Target, the cyclic-phosphate processing Receiver domain-containing protein from Acidobacteriota: MTERILIVEDDEGRCNWFRAQLLNYELDITCDVTEAICWLKERDYRVIFLDHDLVTEQYEATDFDDERTGYAVAQWLAAHPEYQREAEIVIHSLNYPGAERMLRVLQESGRQARHIPFTTLMMDPPL

Starting nanobody binder, numbered sequentially along its chain: DVQLQASGGGSVQAGGSLRLSCVASQNISDFSYLGWYRQVPGSQRERVALILVTLISYAGSVEGRFTISRDNAKNSIYLQMNNLKPEDSAVYYCRAGYHKSYWGQGTQVTVSS

Here is the predicted structure of the unmutated complex.
């Protein structure tokens, strides 16, 4: 059984955390919006994890490049309902305003989406 | 604070089965993390099974033999353990949460050869 998970994330520590948790899945991990969309067109995912802030630095809303953040992936999914119809989308971003925008556009398009901040996902304290 | 009560442990012969239960003191529908861990005295606690959001993962040593599940209506998390081996003997702990995780007190599983 080799179901696929997409993880759109730029932080290596978080990527390693996902790899350690999800050993029974094939993980596609990228911080590149173009690559993520390419895979969304070509592959079926069980769950899609989206961060908002990626390798491109974002300083203020007026300087914000939506096309280089996870918001672009969310917009694409919302605009293309024939792709990934059964995937659950988890926005794991700690950028709450960005996550709220992503969640709204996805849910308004009828997708199964929820915001679970990464700090909530990573509830496995060292023993 | 959420309280987790684990039960269902006991003694069983190798090849046998046990079902562990973990009942939460409140609704678990929103919990994003539910897991079972085990610990042998003198060793570190190891994760045996995990539900992360809707994704299920198992330690390699139990894959195909153990099944984690949840029943939101009963605020319960389960671990069905089949084809038990002596090396599965341990204290089993449930863990669950959303913003903060909580641990059960543990239930002893002893598998005789």
């Amino acid at each position: 059984m080799t179901e696929r998970i997409l993880i759109v994330e730029d932080d290596e520590g978080r990527c390693n955390w996902f790899r350690a948790q999800l050993l029974n899945y094939e993980l596609d991990i990228t911080c590149d919006v173009t690559e993520a969309i390419c895979w969304l067109k070509e592959r079926d995912y069980r769950v899609i994890f989206l961060d908002h802030d990626l390798v491109t630095e974002q300083y203020e809303a007026t300087d914000f490049d939506d096309e280089r953040t996870g918001y672009a992936v969310a917009q694409w999914l919302a605009a293309h309902p024939e792709y990934q119809r059964e995937a659950e989308i988890v926005i794991h971003s700690l950028n709450y305003p960005g996550a709220e925008r992503m969640l709204r556009v996805l849910q308004e398009s009828g997708r199964q989406a929820r915001h679970i901040p990464f700090t909530t996902l990573m509830m496995d304290p060292p023993l | 604070d959420v309280q987790l009560q684990a039960s269902g442990g006991g003694s069983v012969q190798a090849g046998g089965s046990l079902r562990l239960s973990c009942v939460a003191s409140q609704n678990i529908s929103d919990f994003s993390y539910l897991g079972w861990y085990r610990q042998v005295p003198g060793s570190q606690r190891e994760r045996v099974a995990l539900i992360l959001v809707t994704l299920i993962s198992y330690a390699g040593s139990v894959e195909g033999r153990f099944t984690i599940s949840r029943d939101n209506a009963k605020n319960s998390i389960y671990l069905q353990m089949n084809n038990l081996k002596p090396e599965d003997s341990a204290v089993y702990y449930c863990r669950a949460g959303y913003h903060k995780s909580y641990w059960g007190q543990g239930t002893q599983v002893t598998v005789s050869s």

All structures and outcomes here are computed predictions, untested by experiment.

## Ser32→Ala

Does Ser32→Ala, in the binder's CDR1, improve affinity over the starting design, our first reference? No, predicted affinity drops. Ser32 rests against target Ile116, whereas the alanine variant cannot be placed reliably on the target. Only a hydroxyl is removed, which suggests that this group helps the contact or the loop's shape.

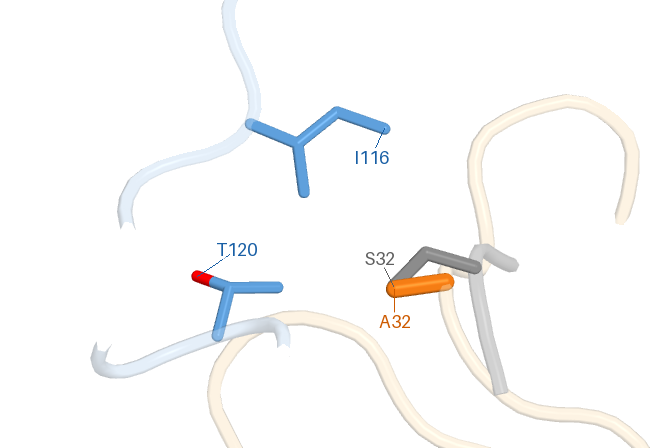
Ser32→Ala near target Ile116 and Thr120, with the old side chain gray, the new one orange and target residues blue. The close-ups each come from a single predicted structure, whose polar contacts are dashed; some don't hold up in repeat predictions, and the text doesn't count them.

## Ser57→Arg

Should we expect Ser57→Arg, in CDR2, to boost binding? No, expect a decline. Ser57 hydrogen-bonds to target Asn24 and the backbone of Gln21. With arginine the binding mode is uncertain, perhaps because a long side chain cannot reproduce these close-range bonds.

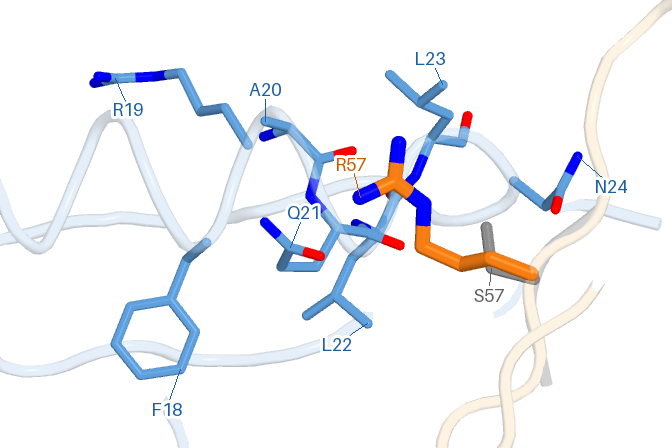
Ser57→Arg overlaid on the earlier pose, near target Gln21 and Asn24.

## Lys100→Gly

Is Lys100→Gly, in CDR3, expected to enhance or reduce affinity? Neither, so the reference keeps lysine. Lys100 only grazes target Met123, and glycine makes no lasting contact. Binder Val53 and Trp103 also lose their packing against target Ile116 and Leu127, respectively, at little apparent cost.

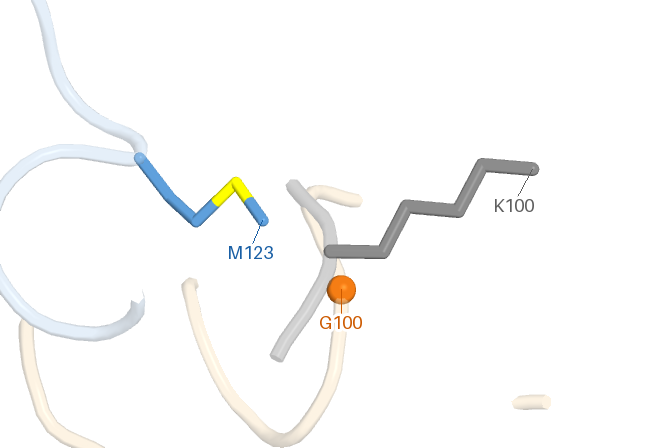
Lys100→Gly near target Met123.

## Leu52→Met

Hypothetically, would Leu52→Met, in CDR2, leave the nanobody a weaker binder or a stronger one? Weaker, by prediction. Leu52 sits against target Trp17 and Leu121, while the methionine variant has no dependable modelled position. Both side chains are hydrophobic, so leucine's compact, branched shape may matter.

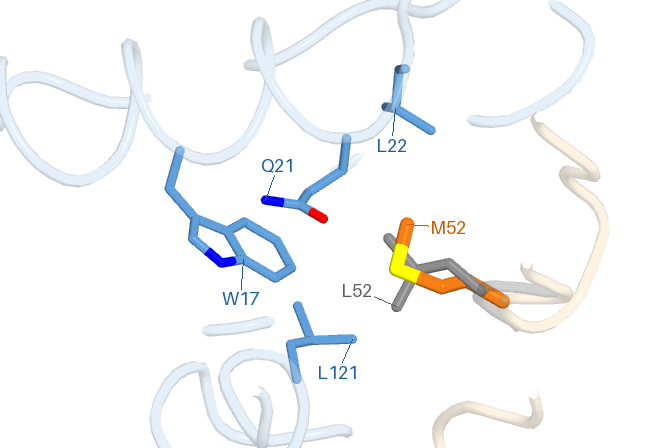
Leu52→Met overlaid on the earlier pose, near target Trp17 and Leu121.

## Tyr98→Leu

Does Tyr98→Leu, in CDR3, improve affinity? No, computed affinity falls. Tyr98 leans on target Thr120. The leucine variant yields no trustworthy complex, so its contacts cannot explain the loss.

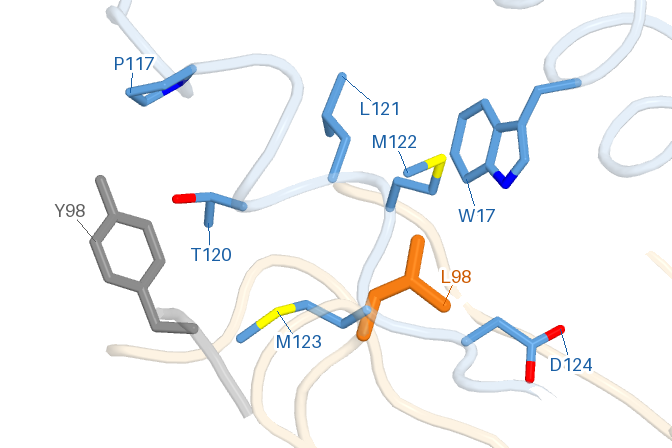
Tyr98→Leu overlaid on the earlier pose, near target Thr120 and Met123.

## Leu52→Phe

Should we expect stronger binding from Leu52→Phe? No, expect it to weaken. Leucine's packing against target Trp17 and Leu121 gives way to an uncertain binding mode. Together with methionine, this suggests that the patch has little room for a larger side chain.

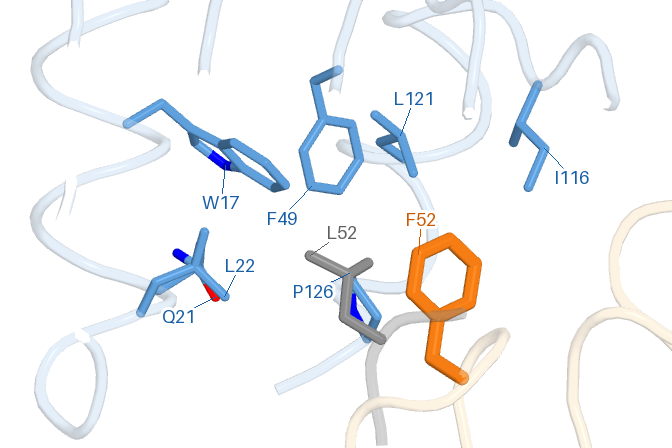
Leu52→Phe among target Trp17, Leu22, Phe49 and Leu121.

## Ser57→Tyr

Is Ser57→Tyr likely to enhance or reduce affinity? It is expected to reduce it. Serine bonds to target Gln21 and Asn24, but the tyrosine variant finds no convincing placement. Tyrosine keeps a hydroxyl, though at the far end of a ring, so size is a plausible problem, as with arginine.

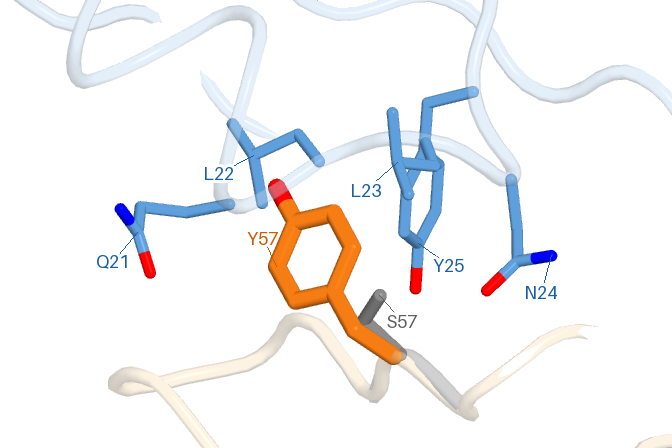
Ser57→Tyr overlaid on the earlier pose, beside target Gln21 through Tyr25.

## Leu52→Ile

Would Leu52→Ile loosen the binder's hold on the target or tighten it? Neither, in the prediction, and leucine stays. Where leucine packs against target Trp17 and Leu121, isoleucine only brushes these and Leu22. Binder Trp103 also loses contact with target Leu127. A branched hydrophobic residue of the same size seems acceptable despite the lighter contact.

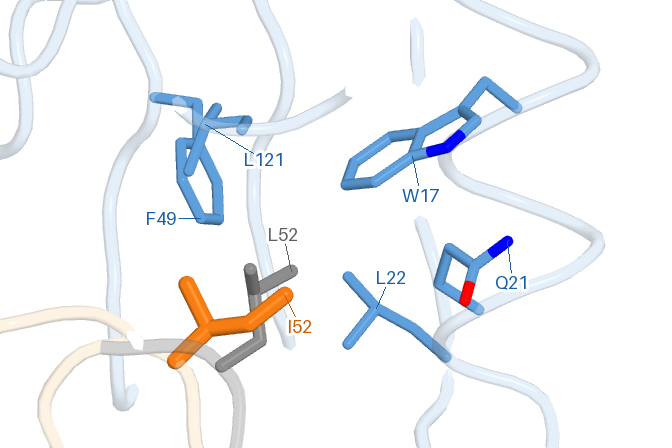
Leu52→Ile near target Trp17, Leu22 and Leu121.

## Leu55→Thr

Does Leu55→Thr, in CDR2, improve affinity? No, modelled affinity drops. Leu55 nestles among target Ile5, Leu22, Tyr25, Val47 and Phe49, and with threonine no reliable complex emerges. A shorter, polar side chain probably leaves this hydrophobic pocket underfilled.

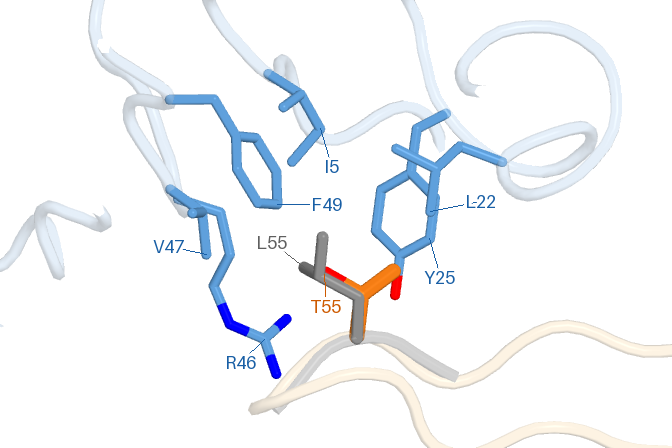
Leu55→Thr overlaid on the earlier pose, among target Ile5, Leu22, Tyr25, Val47 and Phe49.

## Ile56→Pro

Should we expect Ile56→Pro, in CDR2, to boost binding? Yes, a large boost is predicted, and this variant becomes the reference. Both residues make a backbone hydrogen bond to target Tyr25, while binder Leu52 gains packing against target Leu22.

So small a change in contacts hardly explains the size of the gain. Proline's ring restricts backbone rotation, so it may hold CDR2 in a shape that already fits the target.

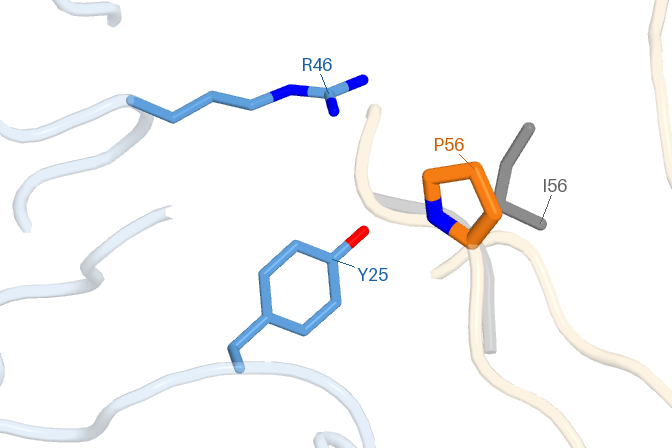
Ile56→Pro near target Tyr25 and Arg46.

## Thr54→Trp

Is Thr54→Trp, in CDR2, expected to enhance or reduce affinity? A reduction is expected relative to the Pro56 reference. The backbone bond to target Arg46 survives, but threonine's hydrogen bond to target Glu88 is traded for packing against Glu88 and Arg114.

Elsewhere, binder Leu52 loses target Leu121, and binder Arg95 swaps its salt bridge with target Asp124 for a bond to that residue's backbone. The ring's added surface apparently does not repay these losses.

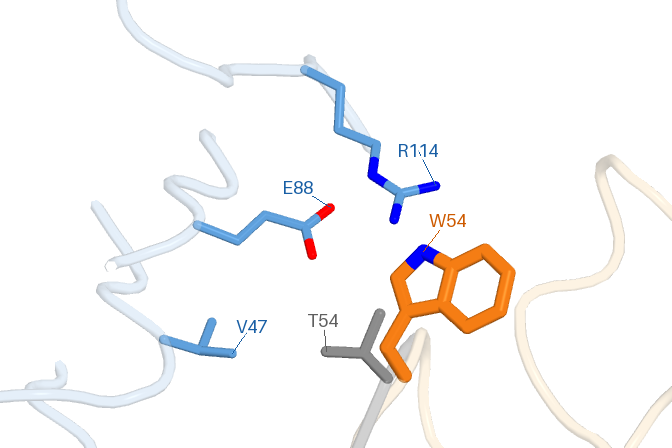
Thr54→Trp near target Val47, Glu88 and Arg114.

## Leu55→Ile

With Leu55→Ile, would the nanobody bind its target less well or better? Neither is predicted, so the reference keeps leucine. Isoleucine reaches the same hydrophobic pocket but lacks leucine's contact with target Arg46, and binder Leu52 loses target Leu121. Set beside threonine, this suggests that nonpolar bulk matters more here than where the side chain branches.

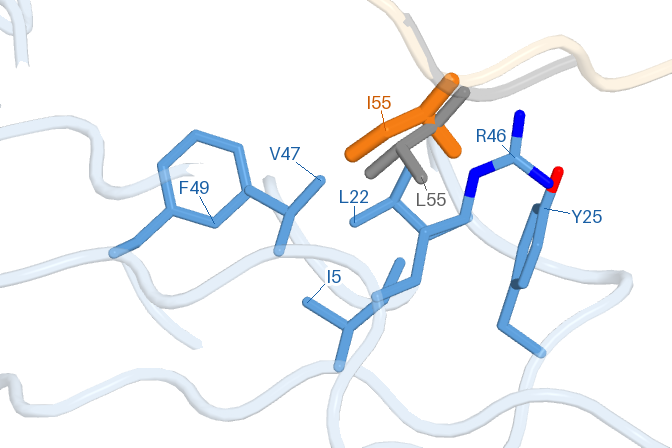
Leu55→Ile among target Ile5, Leu22, Tyr25, Arg46, Val47 and Phe49.

## Leu52→Ser

Does Leu52→Ser improve affinity? No, predicted affinity falls sharply. In the reference, Leu52 touches target Trp17, Gln21, Leu22 and Leu121; with serine, the binder's placement is doubtful. Serine is probably too small and polar for this patch. Of the replacements tried, only isoleucine matches leucine in both size and character.

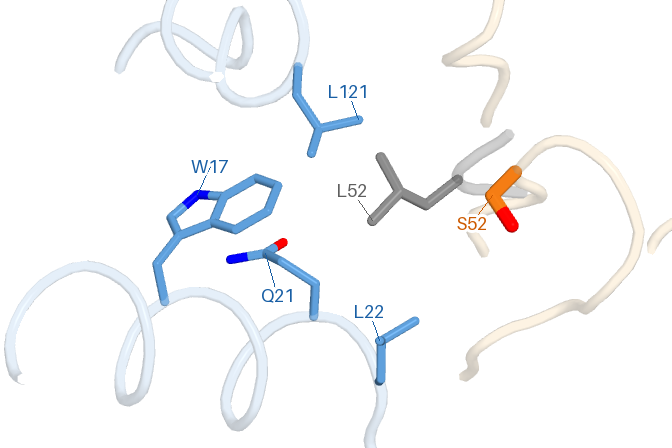
Leu52→Ser overlaid on the earlier pose, near target Trp17, Gln21, Leu22 and Leu121.

## Tyr98→Ser

Should we expect Tyr98→Ser to boost binding? Yes, a boost is predicted, and Ser98 joins Pro56 in the reference. Tyrosine's packing against target Thr120 becomes a glancing contact with Thr120 and Met123, and binder Leu52 loses target Leu121.

These contacts do not explain the gain. A small polar residue may suit the loop better than tyrosine or leucine, although leucine was tried without Pro56.

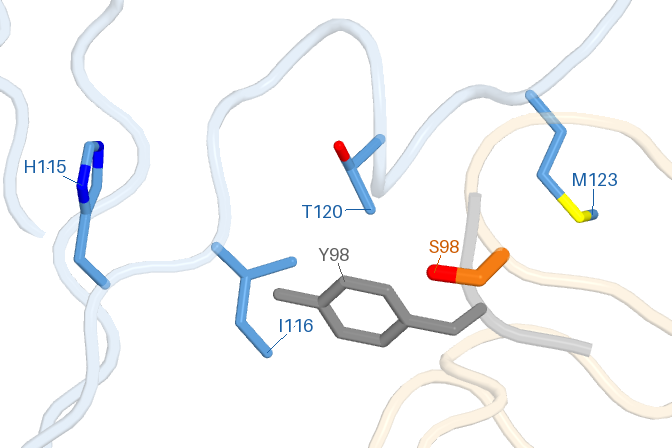
Tyr98→Ser near target Ile116, Thr120 and Met123.

## Tyr33→Gln

Is Tyr33→Gln, in CDR1, likely to enhance or reduce affinity? It is expected to reduce it. Tyrosine lies against target Met123, whereas glutamine hydrogen-bonds to the backbone of target Leu121 and Met123.

Binder Leu52 and Trp103 gain packing, but binder Arg47, Leu50 and Ser101 lose contacts with target Ala20, Gln21 and Met123, respectively. The new bonds seem not to compensate for these losses and the missing ring against methionine.

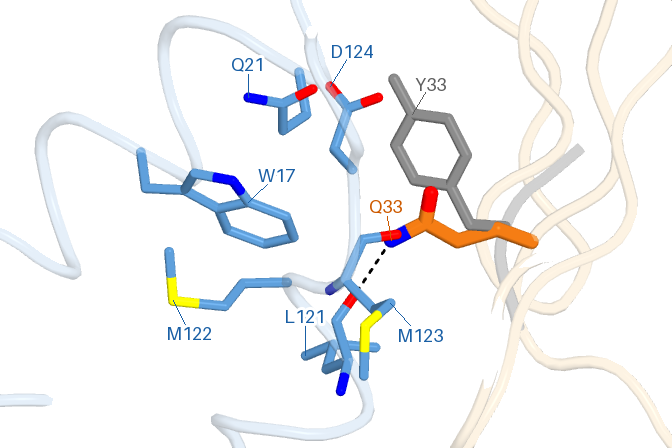
Tyr33→Gln near target Gln21, Leu121 and Met123.

## His99→Gly

Would the mutation His99→Gly, in CDR3, weaken binding or strengthen it? It is predicted to strengthen it, and Gly99 is carried into the reference. Histidine touches and hydrogen-bonds to target Thr120. Glycine instead forms backbone-to-backbone hydrogen bonds with target Thr120 and Asp124, plausibly because having no side chain lets the two chains draw closer.

Binder Arg95 gains packing against target Met123 and a bond to the backbone of Pro125. Binder Ser57 adds a bond to the backbone of target Leu23, while binder Ser101 loses target Met123.

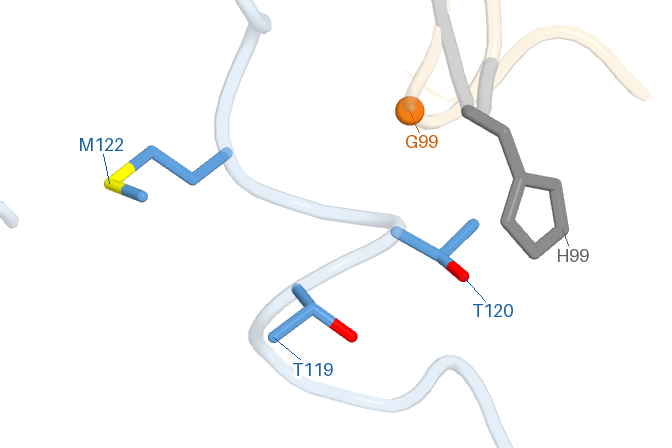
His99→Gly near target Thr119, Thr120 and Met122.

## Gly99→Asp

Does Gly99→Asp improve affinity? No, computed affinity drops steeply, and glycine stays. Aspartate hydrogen-bonds to target Thr120, but both backbone-to-backbone bonds disappear, supporting the idea that a side chain obstructs this pairing.

Target Asp124 gains a salt bridge with binder Arg95 and a hydrogen bond with binder Tyr37. In exchange, those binder residues lose their packing against target Met123 and Leu127, respectively, and binder Ser57 loses its bond to target Leu23.

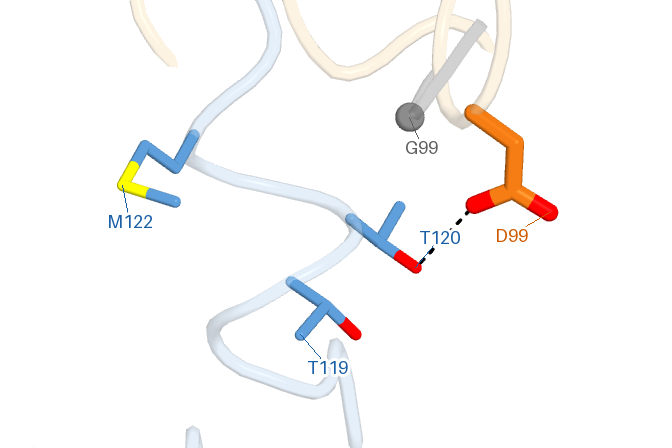
Gly99→Asp near target Thr119, Thr120 and Met122.

## What this target wants

The best design combines Ile56→Pro, Tyr98→Ser and His99→Gly. Its interface is modelled with confidence, and it is predicted to bind far better than the start.

Final sequence: DVQLQASGGGSVQAGGSLRLSCVASQNISDFSYLGWYRQVPGSQRERVALILVTLPSYAGSVEGRFTISRDNAKNSIYLQMNNLKPEDSAVYYCRAGSGKSYWGQGTQVTVSS

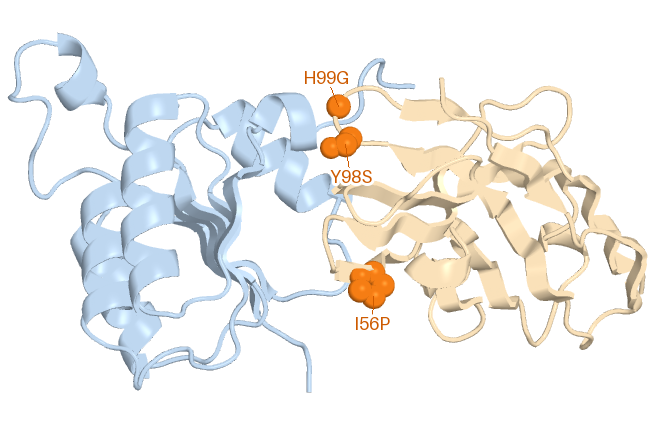
The final complex, with the target pale blue, the binder pale orange and the side chains that differ from the start as orange spheres.

In CDR2, the predictions favor leucine or isoleucine at binder position 52, against target Trp17 and Leu121, and at 55, in the pocket around target Val47 and Phe49. They favor proline at 56, with small hydrogen-bonding residues nearby: Thr54 facing target Glu88, and Ser57 facing the target backbone at Gln21 and Leu23.

Along the target's C-terminal stretch, they favor binder Ser32 for bonding to the backbone of target Thr120, aromatic Tyr33 against target Met123, a small Ser98, and Gly99 for backbone pairing. Binder Tyr37, Arg47, Glu63, Arg95 and Trp103 also make contacts, though no variant tests them.

The predictions argue against extra bulk at binder positions 52, 54 and 57, small polar residues at 52 and 55, alanine at 32, glutamine at 33, leucine at 98, and histidine or aspartate in place of Gly99.